Scientist: The target is an Imm33-like domain-containing protein from Clostridium.
Target sequence: MWVQLEQGILLNKLNLDGEMISFQDKIICTKGVLELDNIYLERNKQHEKGDSGWYIGPVDESIANNELEAYYAYQLIKIRPSIIQTLALPSGYMAIFNKDKVVAILDDNDIDI
Starting binder sequence: MADSESIRRRFIRSLLEAADEFEEALREQGFNPDAIVSPDGDEDLSEEIREEGRQRFSESLRLFLRR

Structure prediction before any mutation:
Amino acid sequence: MWVQLEQGILLNKLNLDGEMISFQDKIICTKGVLELDNIYLERNKQHEKGDSGWYIGPVDESIANNELEAYYAYQLIKIRPSIIQTLALPSGYMAIFNKDKVVAILDDNDIDI
Amino acid sequence: MADSESIRRRFIRSLLEAADEFEEALREQGFNPDAIVSPDGDEDLSEEIREEGRQRFSESLRLFLRR
Repeated sequence: MWVQLEQGILLNKLNLDGEMISFQDKIICTKGVLELDNIYLERNKQHEKGDSGWYIGPVDESIANNELEAYYAYQLIKIRPSIIQTLALPSGYMAIFNKDKVVAILDDNDIDI
Repeated sequence: MADSESIRRRFIRSLLEAADEFEEALREQGFNPDAIVSPDGDEDLSEEIREEGRQRFSESLRLFLRR
């Protein structure tokens, strides 16, 4: 069972600013990032209605670029199902993946949990 | 006894099925679920569709927690 998903759901319920992500919420990512093994997901606190606040970027910033793509959550889950482990985290959190494995979760204060 | 990988695979299957059901709901409302989404765009999803997305995703999480 995914301990990280249970943790994210609980943290979201306890967070005053938390809003659970939904299938129709938009996720922004660097173009091509979903082809990379080492990625990070960061949920920004300030976002418009219909935007989840999640951004997906490469851990190796030397390969980052300025081109962005968007997916609805239901689309992204089908492309890379493993990210569901951390999508429930509240705003302000960051998660780091190596392939399908969560290697770090950082809270709103950038503290490793 | 069921192991954690078996539970994980069952949950992912259920989640993907829920996503497929949401896509069918989008098609019934005249929306193309395969349409390219713009990072800067302002999408015209109805409040009814947004509520259905919330309901279907929430139900998937609820089922996961009750496993």
Everything here, structures and outcomes alike, is computed by a structure prediction model, and no experiment has checked it. The first step makes four swaps in the binder. Leu15Tyr is in the first helix, where leucine touches the target's Phe23, Ile77 and Ile84. Val37Leu is in the loop, against Lys26, Ala70, Tyr71 and Tyr72. Glu43Asp, also in the loop, replaces a salt bridge partner of Lys26 that also touches Tyr72. Glu47Lys, in the second helix, replaces a salt bridge partner of Lys49. Is binding predicted to be worse or better with these?

Colleague: Far worse, in the prediction. The model no longer settles on a way to dock the binder, so there are no new contacts to read. One plausible contributor is Glu47Lys, which sets a positive charge near the target's positive Lys49, but four swaps came together. The start stays the incumbent.

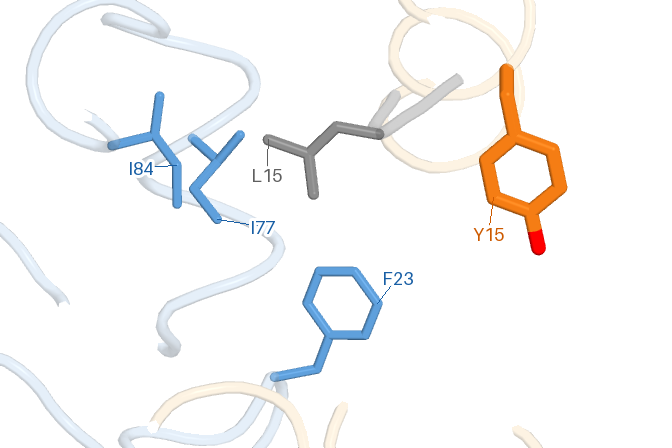
Leu15Tyr laid onto the earlier design's pose, with the old side chain gray, the new one orange, and the target's Phe23, Ile77 and Ile84 blue. Here and below, any dashes link polar atoms that lie close in one sampled model; the text goes by what most predictions agree on, which may be fewer bonds.

Scientist: The next step is in the binder's second helix. Phe57Ala replaces a ring that touches the target's Met20, Ile21, Ser22, Phe23 and Ile84. Leu61Phe replaces a leucine on Ile9 and Met20. Can you tell me whether predicted binding gets worse or better with this variant?

Colleague: Much worse, most likely. Again the model finds no dependable docking. Alanine is far smaller than phenylalanine, so a large greasy contact has probably gone, though the pair can't be separated here. The incumbent is unchanged.

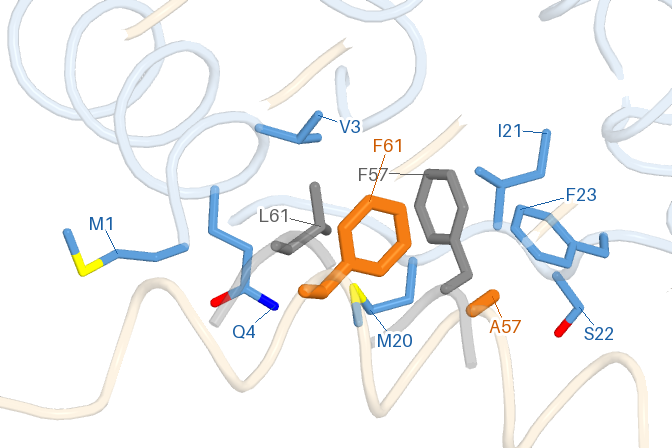
Phe57Ala and Leu61Phe, with the target's Met1, Val3, Gln4, Met20, Ile21, Ser22 and Phe23.

Scientist: Now four swaps. Three are in the first helix: Ser4Ala, where serine only grazes the target's Met1; Arg8Val, where arginine lies on Trp2; and Leu15Met, where leucine touches Phe23, Ile77 and Ile84. The fourth is Leu61Phe in the second helix, on Ile9 and Met20. How would they change the predicted interaction?

Colleague: They would strengthen it, by the model's estimate. Phe61 now touches Met20 and Ala88, Met15 keeps Phe23 and Ile84, Val8 meets Gln85, and Ala4 only grazes Leu5. Leu16, itself unaltered, gains Pro81 and Ile84, while Phe11 and Ile12 let go of Trp2. The larger ring at 61 may help, but the credit belongs to the group. All four are carried forward in the new incumbent.

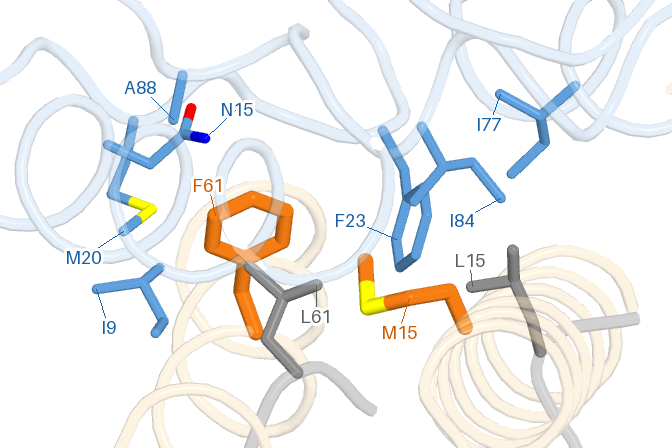
Leu61Phe and Leu15Met, with the target's Ile9, Asn15, Met20, Phe23, Ile77, Ile84 and Ala88.

Scientist: The next step has Phe22Trp in the first helix, where phenylalanine touches the target's Phe23, Gln24 and Tyr74. Phe31Thr is in the loop, with no steady contact. In the second helix, Ile49Glu replaces a residue just grazing Gln24, and Gly53Ile one whose backbone hydrogen-bonds to the backbone of Phe23. Would ordering this variant give me a better binder than the incumbent?

Colleague: No, a much worse binder is predicted, with no reliable docked pose. Isoleucine adds bulk at a glycine that sits close to the target's backbone, which may be part of the trouble. The data can't single it out. The incumbent holds.

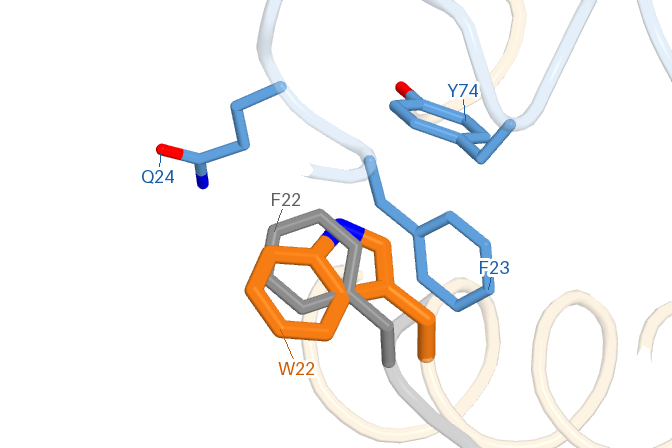
Phe22Trp, with the target's Phe23, Gln24 and Tyr74.

Scientist: Next, Asp3Asn near the start of the chain, which has no steady contact, and three swaps in the first helix: Phe11Tyr, against the target's Ile84; Ala18Val, against Phe23; and Asp20Ser, which removes a salt bridge with Lys78. Is predicted binding worse or better?

Colleague: Neither; it comes out about the same. Tyr11 still touches Ile84 and Val18 still touches Phe23. Ser20 makes no steady contact, so that salt bridge may matter little, although Arg54 gains a side-chain hydrogen bond to the backbone of Met20 that could be masking a loss. None of the four is kept.

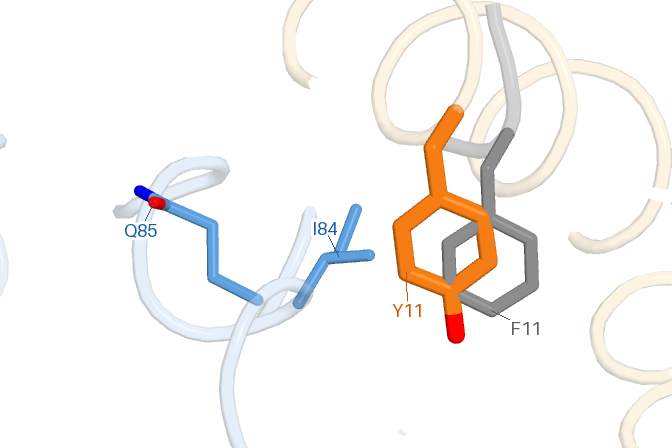
Phe11Tyr, with the target's Ile84 and Gln85.

Scientist: This step pairs Phe11Lys, again facing the target's Ile84, with Phe57Met in the second helix, where phenylalanine touches Met20, Ile21, Phe23 and Leu87. Can you tell me whether predicted binding gets worse or better?

Colleague: Worse, most likely, and by a lot. Lys11 holds nothing steadily, and Met57 touches Ile21, Ser22 and Phe23 but loses Met20 and Leu87. Nearby, Arg54 drops its salt bridge with Asp25. A charged lysine is a poor match for greasy Ile84, which may explain part of it. The incumbent stays.

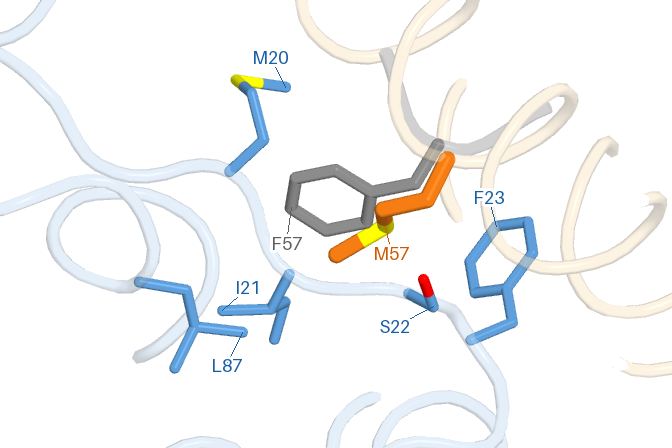
Phe57Met, with the target's Met20, Ile21, Ser22, Phe23 and Leu87.

Scientist: Now Leu16Phe in the first helix, where leucine touches the target's Ile77, Pro81 and Ile84, together with Phe57Asn, at the same second-helix position as before. How would that change the predicted interaction?

Colleague: It would weaken it greatly, according to the model. Phe16 touches Lys78 and Pro81 but loses both isoleucines. Asn57 hydrogen-bonds through its side chain to the backbone of Ile21 and still touches Phe23, but it loses Met20 and Leu87. A small polar side chain probably can't repay that lost greasy contact. Neither swap is kept.

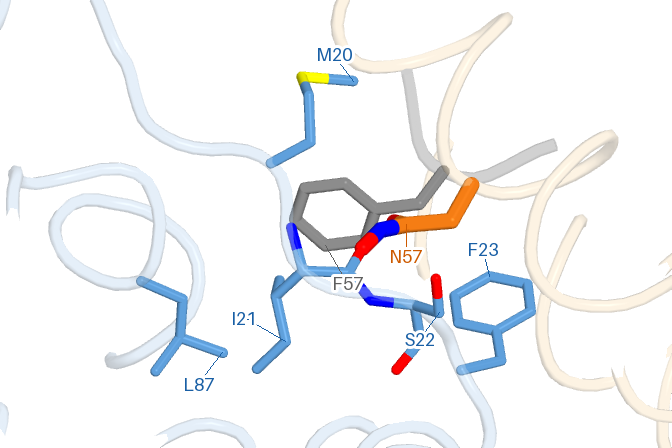
Phe57Asn, with the target's Met20, Ile21, Ser22, Phe23 and Leu87.

Scientist: Next, Met15Phe in the first helix, where methionine touches the target's Phe23 and Ile84, with Phe61Leu in the second, where phenylalanine touches Met20 and Ala88. Would ordering this give me a better binder?

Colleague: No, a worse binder, by prediction. Phe15 keeps both of its contacts. Leu61 keeps Met20 and meets Asn15, but loses Ala88, and Leu16 loses Ile84. Leucine's smaller surface at 61 may be the cost, though Met15Phe could share the blame. The incumbent remains.

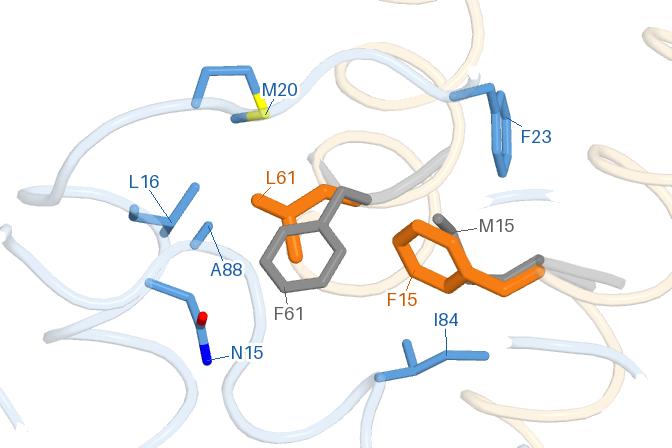
Phe61Leu and Met15Phe, with the target's Asn15, Leu16, Met20, Phe23, Ile84 and Ala88.

Scientist: This step has Val8Ser in the first helix, where valine touches the target's Gln85, and Gly53Val in the second, at the glycine bonded backbone to backbone with Phe23. Is predicted binding worse or better?

Colleague: Far worse, the model says. The whole pose shifts, Ser8 makes no steady contact, and the backbone bond at 53 is gone. Valine's added bulk at that glycine is a reasonable suspect, but Val8Ser came with it. Both are dropped.

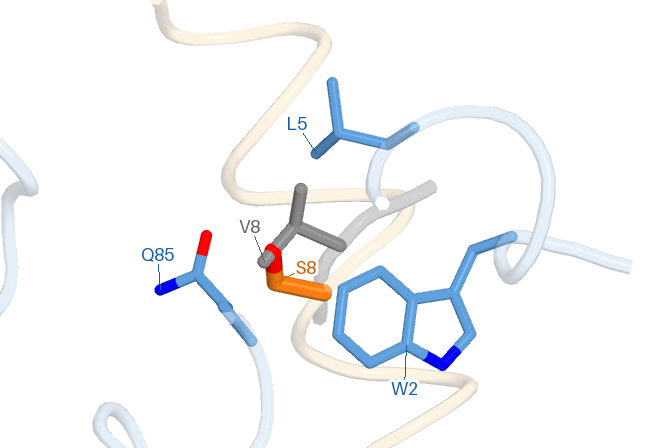
Val8Ser, with the target's Trp2, Leu5 and Gln85.

Scientist: Now Glu43Leu in the loop, where glutamate only grazes the target's Lys26 and Tyr72, with Phe61Leu in the second helix, against Met20 and Ala88. Can you tell me whether predicted binding gets worse or better?

Colleague: Worse, most likely. Leu43 does gain contact with Tyr72, including a hydrogen bond from its own backbone. Leu61 keeps Met20 but loses Ala88. As before, the smaller side chain at 61 may cost more than is gained elsewhere, but that is an inference from a pair. The incumbent stands.

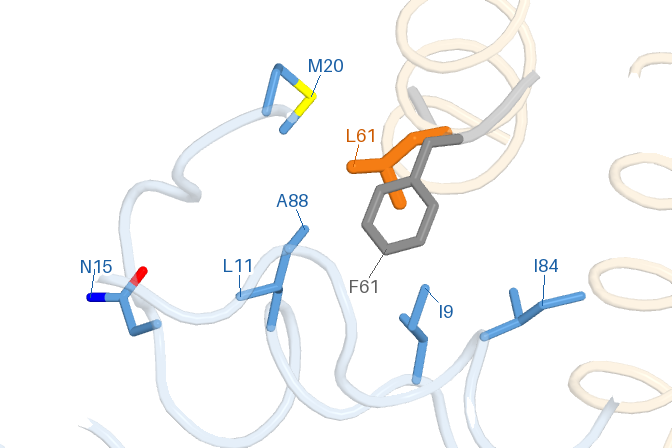
Phe61Leu, with the target's Ile9, Leu11, Asn15, Met20, Ile84 and Ala88.

Scientist: Next, Val37Ala in the loop, where valine touches the target's Lys26, Ala70, Tyr71 and Tyr72, and Leu65Phe near the end of the chain, where leucine just grazes Asn12. How would these change the predicted interaction?

Colleague: They would strengthen it, in the model's view. Ala37 keeps all four contacts, and Phe65 now touches Leu11, Asn12, Leu16 and Asp17. Arg67 also gains a salt bridge with Asp17. The larger ring probably reaches surface that leucine left open, though the two swaps weren't tried apart. Both join the incumbent.

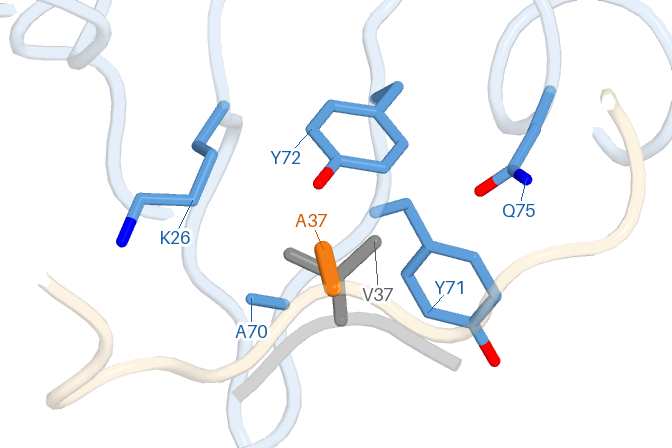
Val37Ala, with the target's Lys26, Ala70, Tyr71, Tyr72 and Gln75.

Scientist: This step has Glu23Thr in the first helix, where glutamate forms a salt bridge with the target's Lys78, and Phe61Tyr in the second, where phenylalanine now touches Leu11, Met20 and Ala88. Would ordering it give me a better binder?

Colleague: No, an equivalent binder is predicted. Thr23 swaps the salt bridge for a hydrogen bond to Lys78, and Tyr61 keeps all three contacts. Tyrosine retains the aromatic ring, which may be why position 61 tolerates it. The incumbent is not replaced.

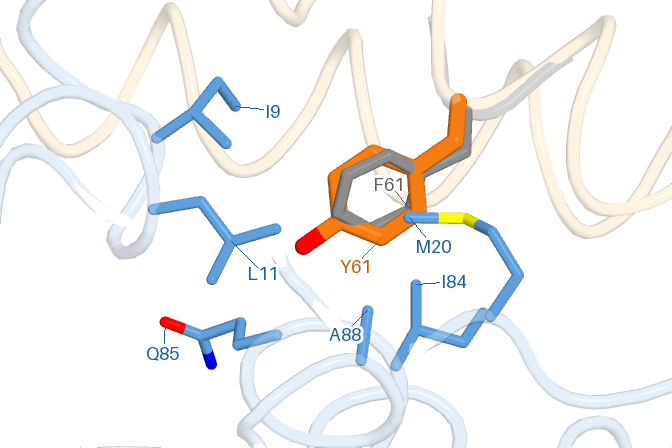
Phe61Tyr, with the target's Ile9, Leu11, Met20, Ile84, Gln85 and Ala88.

Scientist: Now Pro39Ala in the loop, where proline touches the target's Leu68 and Ala70, with Phe57Ala in the second helix, where phenylalanine touches Met20, Ile21 and Phe23. Is predicted binding worse or better?

Colleague: Worse, and the predicted drop is large. Ala39 loses its steady contacts, and Ala57 keeps only Phe23. Both swaps shrink a greasy side chain, so either could contribute. The incumbent carries on.

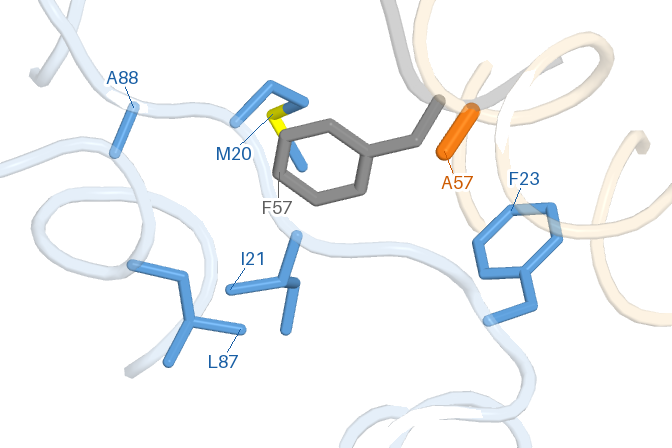
Phe57Ala, with the target's Met20, Ile21, Phe23, Leu87 and Ala88.

Scientist: Next come two in the second helix: Ser58Gln, where serine touches the target's Met20, and Phe61Val, where phenylalanine touches Leu11, Met20 and Ala88. Can you tell me whether predicted binding gets worse or better?

Colleague: Worse, most likely. Gln58 still touches Met20. Val61 holds Met20 and Asn15 but loses Leu11 and Ala88, and three other binder residues, Ile7, Phe11 and Phe64, lose Ile9. Valine's smaller size fits that pattern, without proving it. Neither is kept.

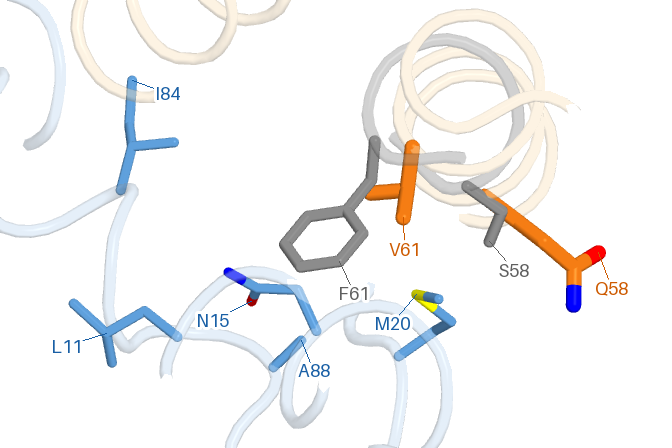
Phe61Val and Ser58Gln, with the target's Leu11, Asn15, Met20, Ile84 and Ala88.

Scientist: This step has four swaps. Arg50Gln, in the second helix, replaces an arginine that touches the target's Gln24, Lys49 and Gly50 and whose backbone hydrogen-bonds to Ser22. Phe57Ala and Phe61Val are at the contacts we just covered, and Phe65Leu replaces the ring on Leu11, Asn12, Leu16 and Asp17. How would they change the predicted interaction?

Colleague: They would weaken it severely, on the model's reckoning. Gln50 keeps the backbone bond and Gln24. Ala57 keeps Met20 and Phe23, Val61 only Met20, and Leu65 merely grazes Asn12. Three rings are lost at once, and that shared loss of greasy surface is the likeliest reason. The incumbent is untouched.

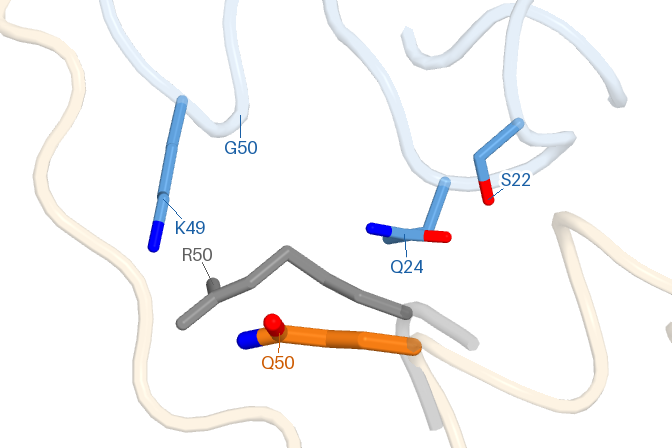
Arg50Gln, with the target's Ser22, Gln24, Lys49 and Gly50.

Scientist: Now Glu5Lys in the first helix, with no steady contact, and Leu16Asp in the same helix, where leucine touches the target's Ile77, Lys78, Pro81 and Ile84. Pro33Ser is in the loop, where proline touches Tyr74 and its backbone hydrogen-bonds to Tyr74 and Gln75. Phe64Tyr, late in the second helix, replaces a ring on Ile9 whose backbone bonds to Asn12. Would ordering this give me a better binder?

Colleague: No, a far worse binder, as predicted, with no trustworthy pose to inspect. Leu16Asp puts a charge against a mostly greasy patch, a likely problem even with Lys78 nearby, but the other three can't be cleared. The incumbent stays.

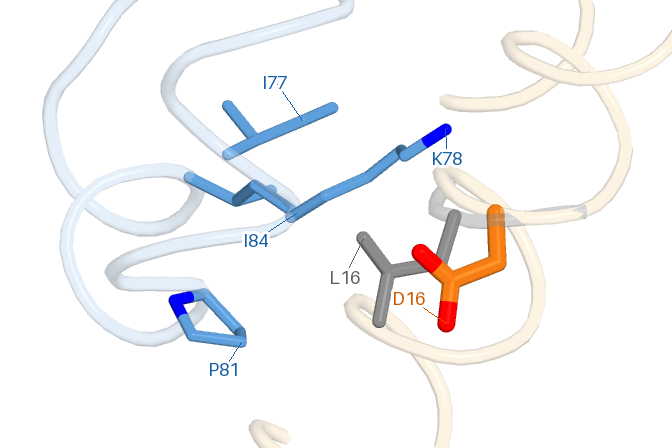
Leu16Asp laid onto the earlier design's pose, with the target's Ile77, Lys78, Pro81 and Ile84.

Scientist: The next step has two loop swaps, Ile36Glu and Glu43Asp. Neither old residue holds a steady contact with the target in the incumbent. Is predicted binding worse or better?

Colleague: Better, according to the model. Asp43 now hydrogen-bonds to Tyr72, and Glu36 just grazes the same residue. In the first helix, Ile7 and Val8 pick up Leu11, while Ile7 and Phe11 lose Ile9. The new polar contact with Tyr72 may help, but the swaps are not separated. Both are carried forward.

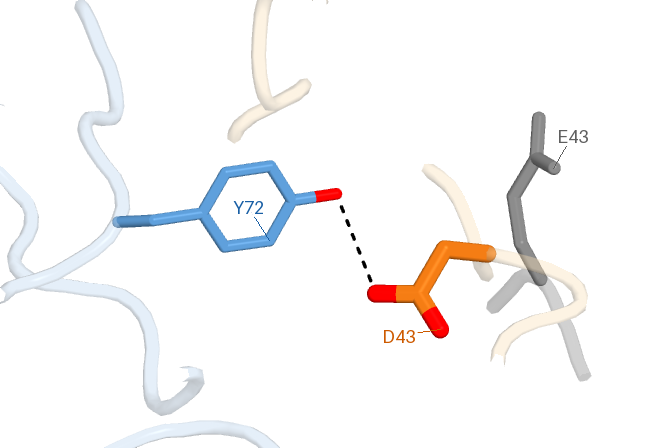
Glu43Asp, with the target's Tyr72.

Scientist: So which design is the overall best?

Colleague: This last one. It carries Ser4Ala, Arg8Val, Leu15Met, Ile36Glu, Val37Ala, Glu43Asp, Leu61Phe and Leu65Phe, and it is predicted to bind far better than the start, with a confidently modelled interface.
Final binder sequence: MADAESIVRRFIRSMLEAADEFEEALREQGFNPDAEASPDGDDDLSEEIREEGRQRFSESFRLFFRR

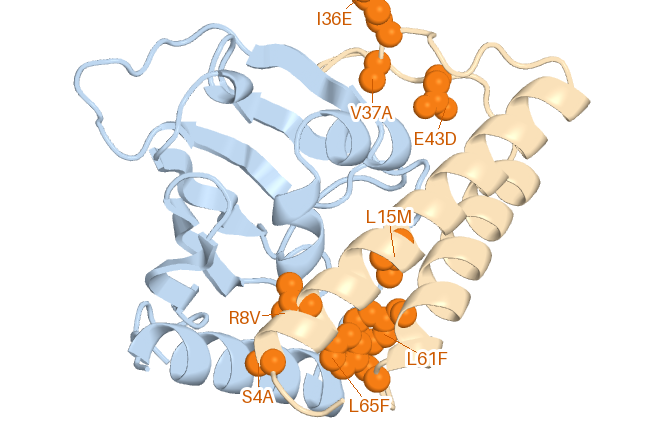
The whole final complex, target pale blue and binder pale orange, with the side chains that differ from the start as orange spheres.

Scientist: What does this target want from a binder?

Colleague: The predictions favor a greasy core on two helices. In the second, keep phenylalanine at 57, against the target's Met20, Ile21 and Phe23: every variant with alanine, methionine or asparagine there fell far behind, though always alongside other swaps. Position 61 favors an aromatic ring. Phenylalanine and tyrosine look equivalent, while leucine and valine appeared only in weaker variants. Phenylalanine at 65 looks useful too.

In the first helix, they favor leucine at 16 and a greasy residue at 11 and 15, facing Ile84 and its neighbours. Avoid a charge at 11 or 16, with the caution that neither was tested alone.

Keep glycine at 53, beside Phe23's backbone, since both bulkier replacements came with large predicted losses. In the loop, keep the prolines at 33 and 39, whose replacements also sat in much weaker variants. Small alanine suffices at 37, and aspartate at 43 can reach Tyr72. The salt bridges to Lys78 look more negotiable: swaps at 20 and 23 left predicted binding about level.